The target was a DUF4192 domain-containing protein from Actinomycetes, possibly just one domain of it: MPTTLPKPIRLRAAGDLYAAIPHLMGFHPTESLVVLVLRDGTVSMTMRVDLPRPRHRGLLAAQLEMPLLEQGADGVILAIICAPSEHIPEELPHEPLVSTLTNSLGGHGIDVVEAVWMQACEKGAPWFCYFDLDCHGTLPDPQASAVAAACASDGNVTFESRAAMAALVTLDSVEARERRSVLLDELMNTAEPPEPGAELRRVRDAVDAVERRKGPLPDGEIVALSRALAQPEVRDACLSFAVQNRARAAERLWLDLTRSCPSPERAEPACLLAFFAYHRGDGGLASVALDVAEEACFGHSLARLLRGALSAALPPEELKTLADKAVVNARELLAAEAQSSSGRTHS

The starting design was an 86-residue minibinder: MEPVRKLFKMPVDLLSKSEMLIHLQMVILIMGHYQRKYNINLPINIDLEELKNSKEPKEVFMRQYQELFDIFEELDRRIREQEARS

A model of the two together, with the target as the first chain:
């Protein structure tokens, strides 16, 4: 292993960062305030909120303070994404909101480094700075900016991490996910779930098949894996894969299922993806995966604890303790399945 | 911001023993990290209402630590109750 490390990748053009917002969020925000949280020259976190009515601007400012202080933010960039006002660029939408946030956050030592308006995060869309109208441009292709989004999140990004983040912004179609939701409802309403050990074996076999698989997973397999991971014992046992040779294949399967599973079941592979990414030191991918999990299942308890660990800057290596406990759980599930299967065949 | 305590109230009837053990281990790891980072010793008796709106970084972490400790005690109690029934 060479001891020399590559130089940190830095964003050099403001438009690249703004075009990266959909990749950082995992979707294309509309009618939104997006807050890019800065630490040490990189984006450490992103937040999206609805644009407030005028009477609620102060409340929003107060609500943002705690999360930003908890992250140890050096500064923020505000991106307001909404329909243009009549007099662009001389009068930008929501100027009073930008003023309110700048004053409130500045009072707590959090600089609003930049504030920008854009109609949408689309190639060629104009953007304008609230602080200086001579600071403006057009957005490059957001799909071409997946590398910039990965670079913006932590400053130390590998090719696999960037590719994984790009894949998250291209979730399967709404139609495909709804079709799978119907199939999953049918499966769960008409069949008793297999024993947890059998379900764990199904997931493990799918993990071990990842590198041989040609093409996307068929709907039937996605639905079966969704059911398996919806069982807490099975999901928790899958944490054991993080300390095995199959860790990278497992992470790839979690990514594939995160893109393809319906809500709320998508929260489980997204949470596993976050754990695996976090454990190997990729906080950027972990944060994106947790956003997906929380969006799919509001209040998902393990995802919120993993978010808490990220916010506390818990060292990634500490997560090994959970994976090690999961090894024991996985062995117990598989042993119980083997005993049940053997006894059944000799009755 | 939603308190961590609300999360565990929601899953009282939904968390299996396996889930409670994993959640408990996560809470222990985070609490241990806060202890080392801020030299906080157990037990802590902090009035959460007095710190509810504090913006001082250490007091923010102390509030989060107390919320985690309350979750730890609840998880530990429920796990022991389930074991006592077996």

The site was a largely helical surface of the target. Its nonpolar middle included Leu302, Leu305, Leu306, Ala309, Leu319 and Leu322, bordered by the Ala313–Pro315 loop and by charged residues such as Glu233, Arg235, Asp236 and Glu318. The binder laid its second helix across this surface, with Ile22, Met26, Leu29 and Ile30 against the nonpolar patch and polar contacts at either end. All structures and outcomes here came from computation, so they describe predicted binding and nothing measured.

The first variant combined M26F and L29V, and the predicted effect was negative. In the binder's second helix, Met26 had packed against the target's Leu305, Leu306, Leu319 and Leu322, and Leu29 against Leu314 and Leu322. The variant could not be placed reliably, leaving no new contacts to inspect. A rigid ring and a shorter, branched side chain may have fitted these leucines less well.

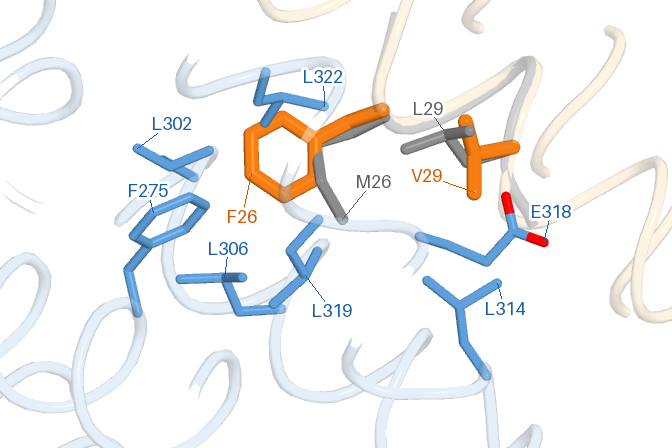
M26F and L29V laid onto the earlier pose near target Leu306, Leu314 and Leu322, with old side chains gray, new ones orange and target residues blue. Throughout, dashed lines are the polar contacts of just the one model drawn; the text counts only contacts that most of the models share.

S18R with H33F was computed to be strongly unfavorable. These swaps lay at opposite ends of the binding helix, where Ser18 had hydrogen-bonded to the target's Asp236 and His33 to the backbone of its Ala312 and Ala313. No dependable pose emerged. Phenylalanine cannot make histidine's side-chain hydrogen bonds, and arginine is far bulkier than serine, so either could have been responsible.

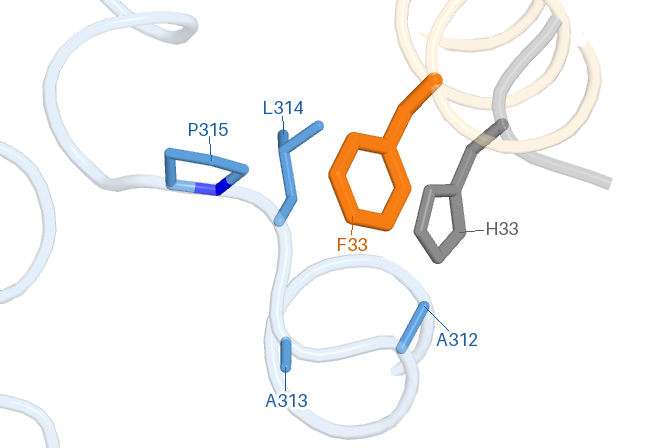
H33F beside target Ala312, Ala313, Leu314 and Pro315.

Pairing L7A with M26N was predicted to be highly deleterious. The binder's Leu7, in the first helix, had no regular contact with the target, whereas Met26 sat among its leucines. The placement was again uncertain, but I suspected the asparagine, since a short polar amide would be poorly satisfied in such greasy surroundings.

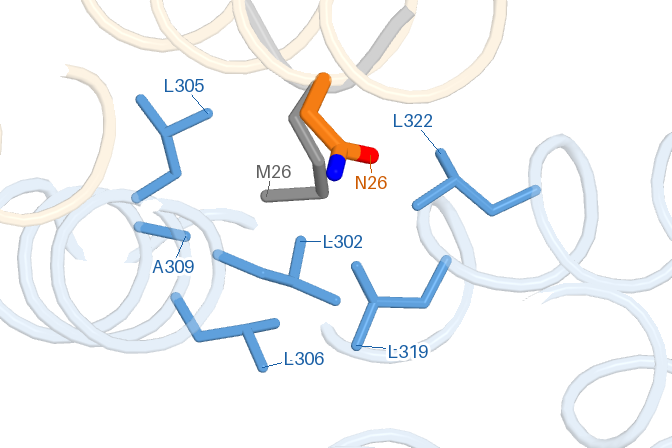
M26N laid onto the earlier pose among target Leu305, Leu306, Leu319 and Leu322.

The calculation disfavored F8V with L29R. Phe8, in the binder's first helix, had made no lasting target contact, while the swap at 29 put a charge where leucine had met the target's Leu314 and Leu322. That plausibly cost nonpolar packing, although the model settled on no trustworthy arrangement.

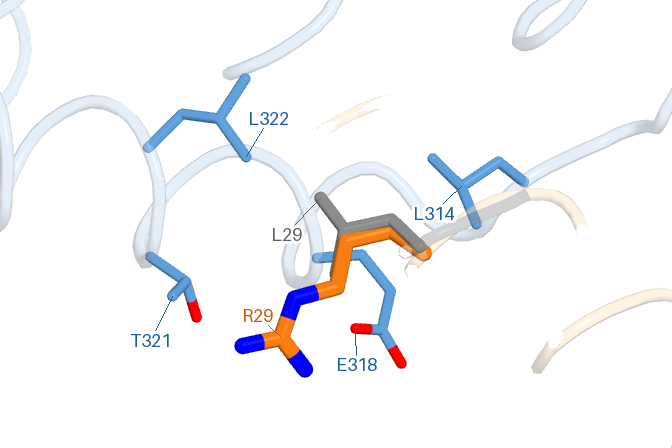
L29R near target Leu314, Glu318, Thr321 and Leu322.

For E2R and L29Y, the predicted effect was strongly negative. The binder's Glu2 had not engaged the target consistently, and tyrosine may have been too bulky for the space Leu29 occupied. With the pose unresolved, this remained an inference.

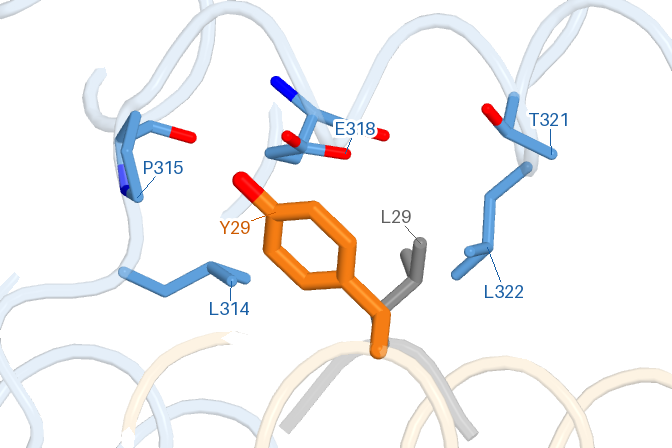
L29Y laid onto the earlier pose near target Leu314, Pro315, Glu318 and Leu322.

E2Y together with H23M was predicted to be very harmful. His23, on the binding helix, had hydrogen-bonded to the target's Ser301 and rested against Leu302 and Leu305. Methionine could offer packing but little to replace that bond. This variant also lacked a credible pose, and the swap at position 2 could not be ruled out. The starting design remained the running best.

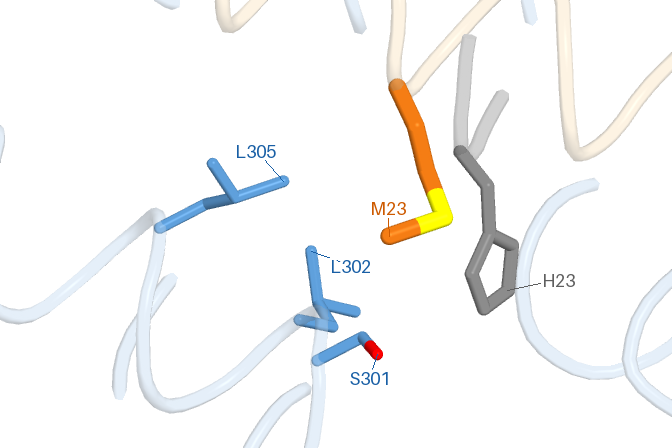
H23M beside target Ser301, Leu302 and Leu305.

V4T with L15F was predicted to be beneficial and became the running best. Position 4, in the first helix, made no persistent target contact with either side chain. In the loop before the binding helix, Leu15 had only grazed the target's Ser301, and the larger Phe15 packed against it. The binder also shifted, bringing its Phe8 onto the target's Gly308 and its Ile30 onto Leu305, while its Glu19 lost a salt bridge to Arg235. The added packing may have outweighed that loss, though neither swap was tested alone.

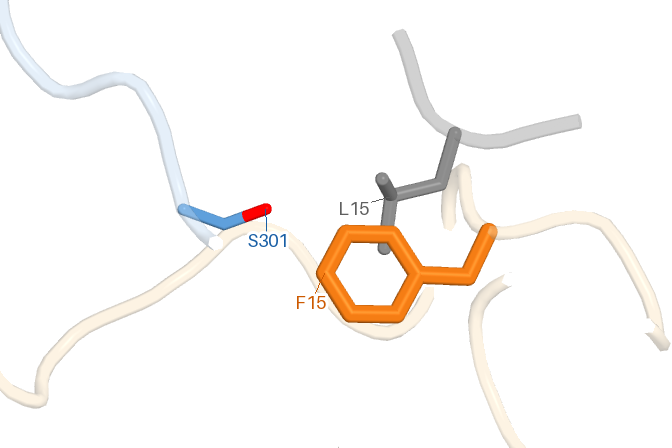
L15F beside target Ser301.

On this new background, M26F and L29V were computed to be strongly unfavorable. Phe26 kept the target's Leu305, Leu306 and Leu322 but exchanged Leu319 for Leu302. Leu29 had been lying against the target's Glu318, and Val29 touched Leu314 instead. The binder's Phe61 reached the target's Glu90, but its Ser18 lost Glu233 and Asp236, and its Ile22 lost Leu239. The altered middle of the helix seemed to have loosened the hold at its N-terminal end.

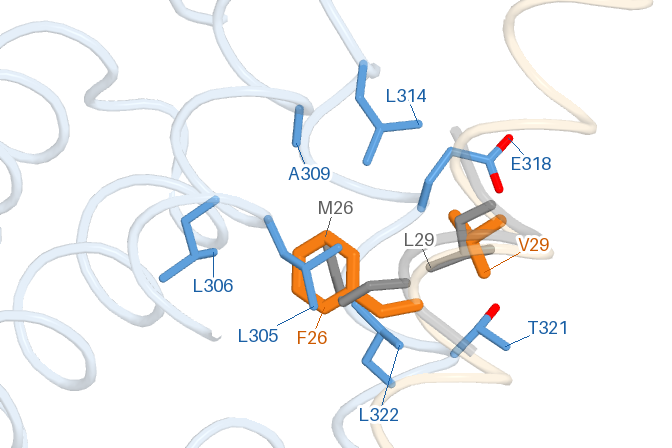
M26F and L29V against target Leu305, Leu306, Leu314, Glu318 and Leu322.

T4V, which restored the original valine, was combined with L29V, and the predicted effect was negative. Position 4 still had no regular contact, and Val29 touched the target's Leu314 as well as Glu318. The pose moved, giving the binder's Gln25 a hydrogen bond to Thr321 on the target but taking its Ile22 off Leu322 and its Ile30 off Leu305. The lost nonpolar packing probably mattered more than the new bond.

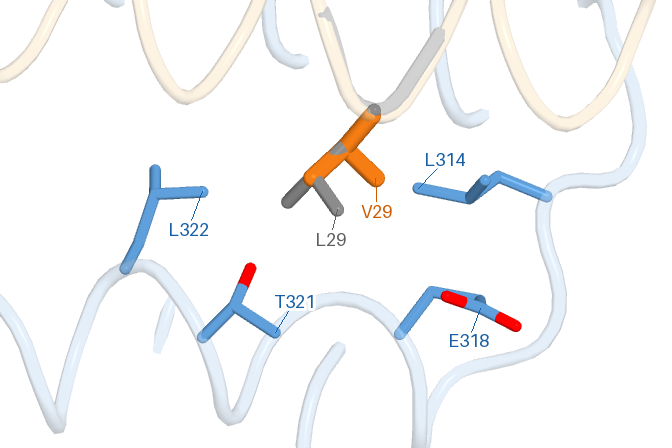
L29V near target Leu314, Glu318, Thr321 and Leu322, with the old binder laid onto the new pose.

P3R with L29V was disfavored by the calculation. Neither proline nor arginine at position 3 held onto the target, and Val29 again met Leu314 and Glu318. As the binder shifted, its Gln25 bonded to the target's Thr321, its Ile22 moved from Leu322 to Lys325, and its Phe8 left Leu305 and Gly308. The recurring pattern suggested that valine at 29 unsettled neighboring packing, although it was always accompanied by another swap.

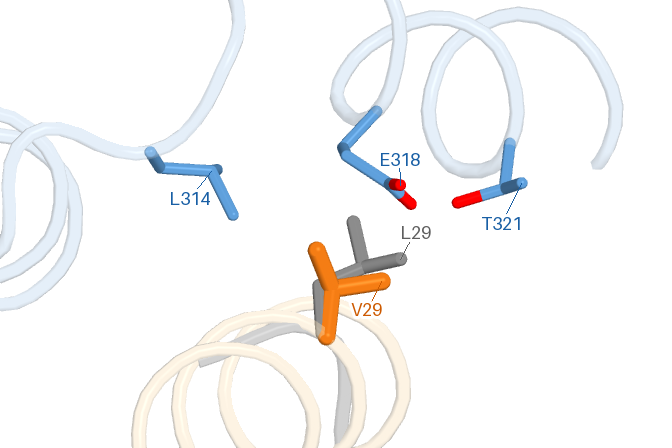
L29V beside target Leu314, Glu318 and Thr321.

M62K with S86K was predicted to be highly beneficial, and both were carried into the running best. Position 62, in the fourth helix, had no sustained target contact before or after. At the binder's C-terminus, Ser86 had been similarly unengaged, but the long, positive Lys86 packed against the target's Glu86 and formed a salt bridge with it. The binder's N-terminal region also resettled: Pro3 met the target's Ser311, Leu7 took over Leu305 from Phe8 and Met10, Met10 reached Arg304, and Phe8 left Gly308. The gain could have come from the salt bridge, this repacking or an indirect effect of Lys62.

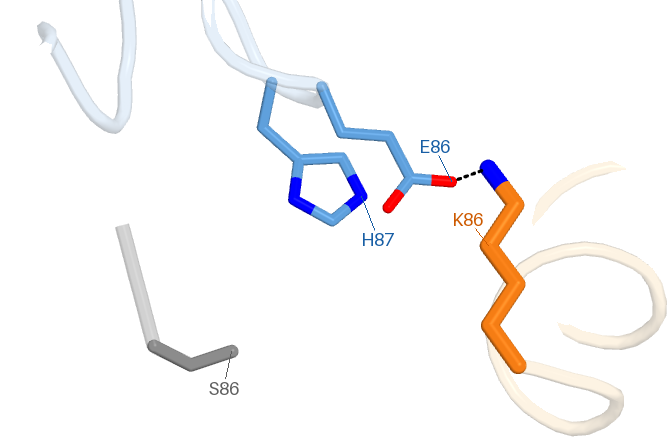
S86K near target Glu86 and His87, with the old binder laid onto the new pose.

M10D with H33L was computed to be unfavorable. The binder's loop residue Met10 had packed on the target's Ser301 and Arg304, and Asp10 kept only Arg304, adding a salt bridge to it. The binder's Lys6 gained a backbone hydrogen bond to the same arginine. Leu33 preserved histidine's packing on the target's Leu314 and Pro315 but lost the bonds to the Ala312 and Ala313 backbone, and the binder's Lys37 lost its salt bridge to Glu90. As with phenylalanine earlier, a nonpolar residue at 33 seemed a poor partner for that backbone.

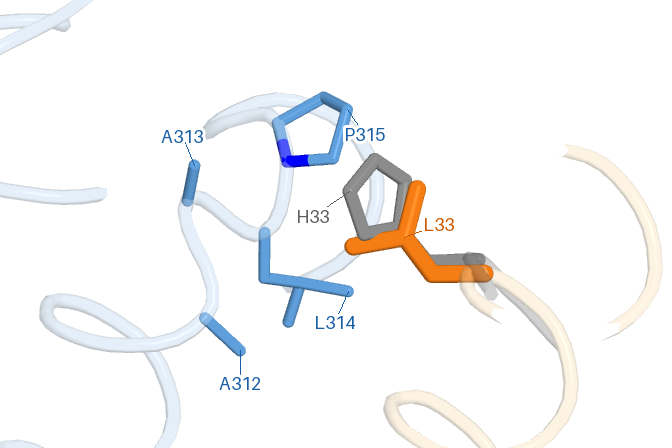
H33L against target Ala312, Ala313, Leu314 and Pro315.

K52Y and K86R together were predicted to be neutral and were not kept. Lys52, in the binder's third helix, had hydrogen-bonded to the target's Asn329 and formed a salt bridge with Glu332, whereas Tyr52 packed on and hydrogen-bonded to Glu332 alone. Arg86 did not maintain the contact with the target's Glu86. Either the swaps offset each other or these peripheral salt bridges contributed little, which cautioned against crediting the earlier gain to Lys86 alone.

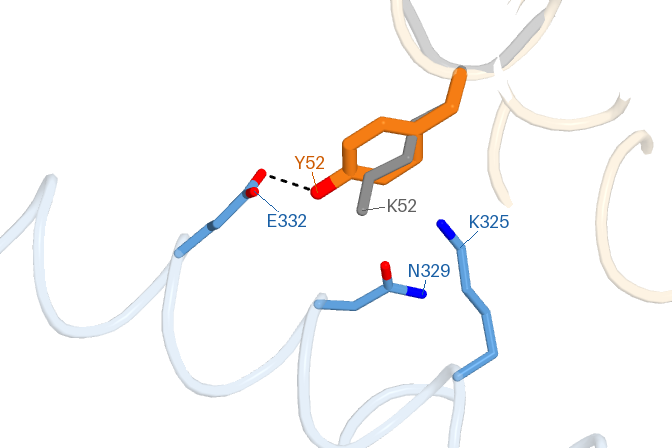
K52Y near target Lys325, Asn329 and Glu332, with the old binder laid onto the new pose.

P11G with S18A was predicted to be harmless, but brought no gain and left the running best unchanged. The binder's loop residue Pro11 had only brushed the target's Arg304, and glycine made no regular contact. Ala18 retained the packing on the target's Pro232 and Glu233 while giving up the hydrogen bond to Asp236, and the binder's Glu19 lost its bond to Ser301. Those bonds appeared dispensable here.

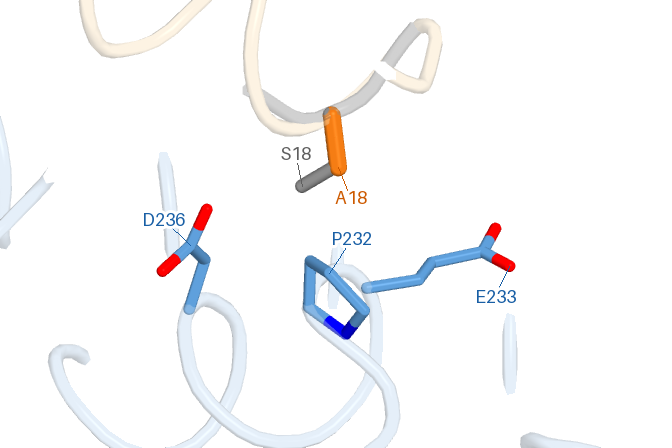
S18A beside target Pro232, Glu233 and Asp236.

The overall best design carried V4T, L15F, M62K and S86K, with a confidently modelled interface and a large predicted improvement over the start: MEPTRKLFKMPVDLFSKSEMLIHLQMVILIMGHYQRKYNINLPINIDLEELKNSKEPKEVFKRQYQELFDIFEELDRRIREQEARK

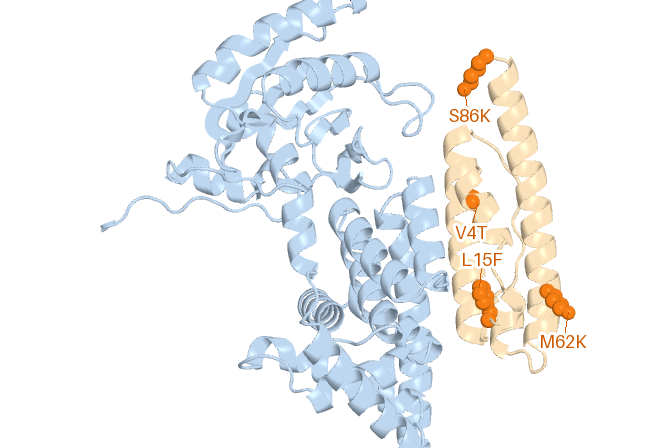
The final complex, with the target pale blue, the binder pale orange and the side chains that differ from the start as orange spheres.

Taken together, the predictions favored a binder helix presenting aliphatic side chains at 22, 26, 29 and 30 to the target's leucine-rich patch. Methionine at 26 and leucine at 29 were the preferred choices, since every variant with an aromatic, polar or shorter replacement fared worse. They also favored keeping His23 beside the target's Leu305, and His33 to hydrogen-bond to the Ala312 and Ala313 backbone, rather than making either nonpolar.

Around that core, the favored design had phenylalanine at 15 against the target's Ser301, a small residue at 18, and positive side chains at 36, 37, 52 and 86 facing target glutamates, though the last two looked replaceable. Because the swaps came in pairs, each of these preferences remained an inference. The main thing the predictions argued against was trading central packing or the His33 backbone bonds for an extra polar contact at the rim.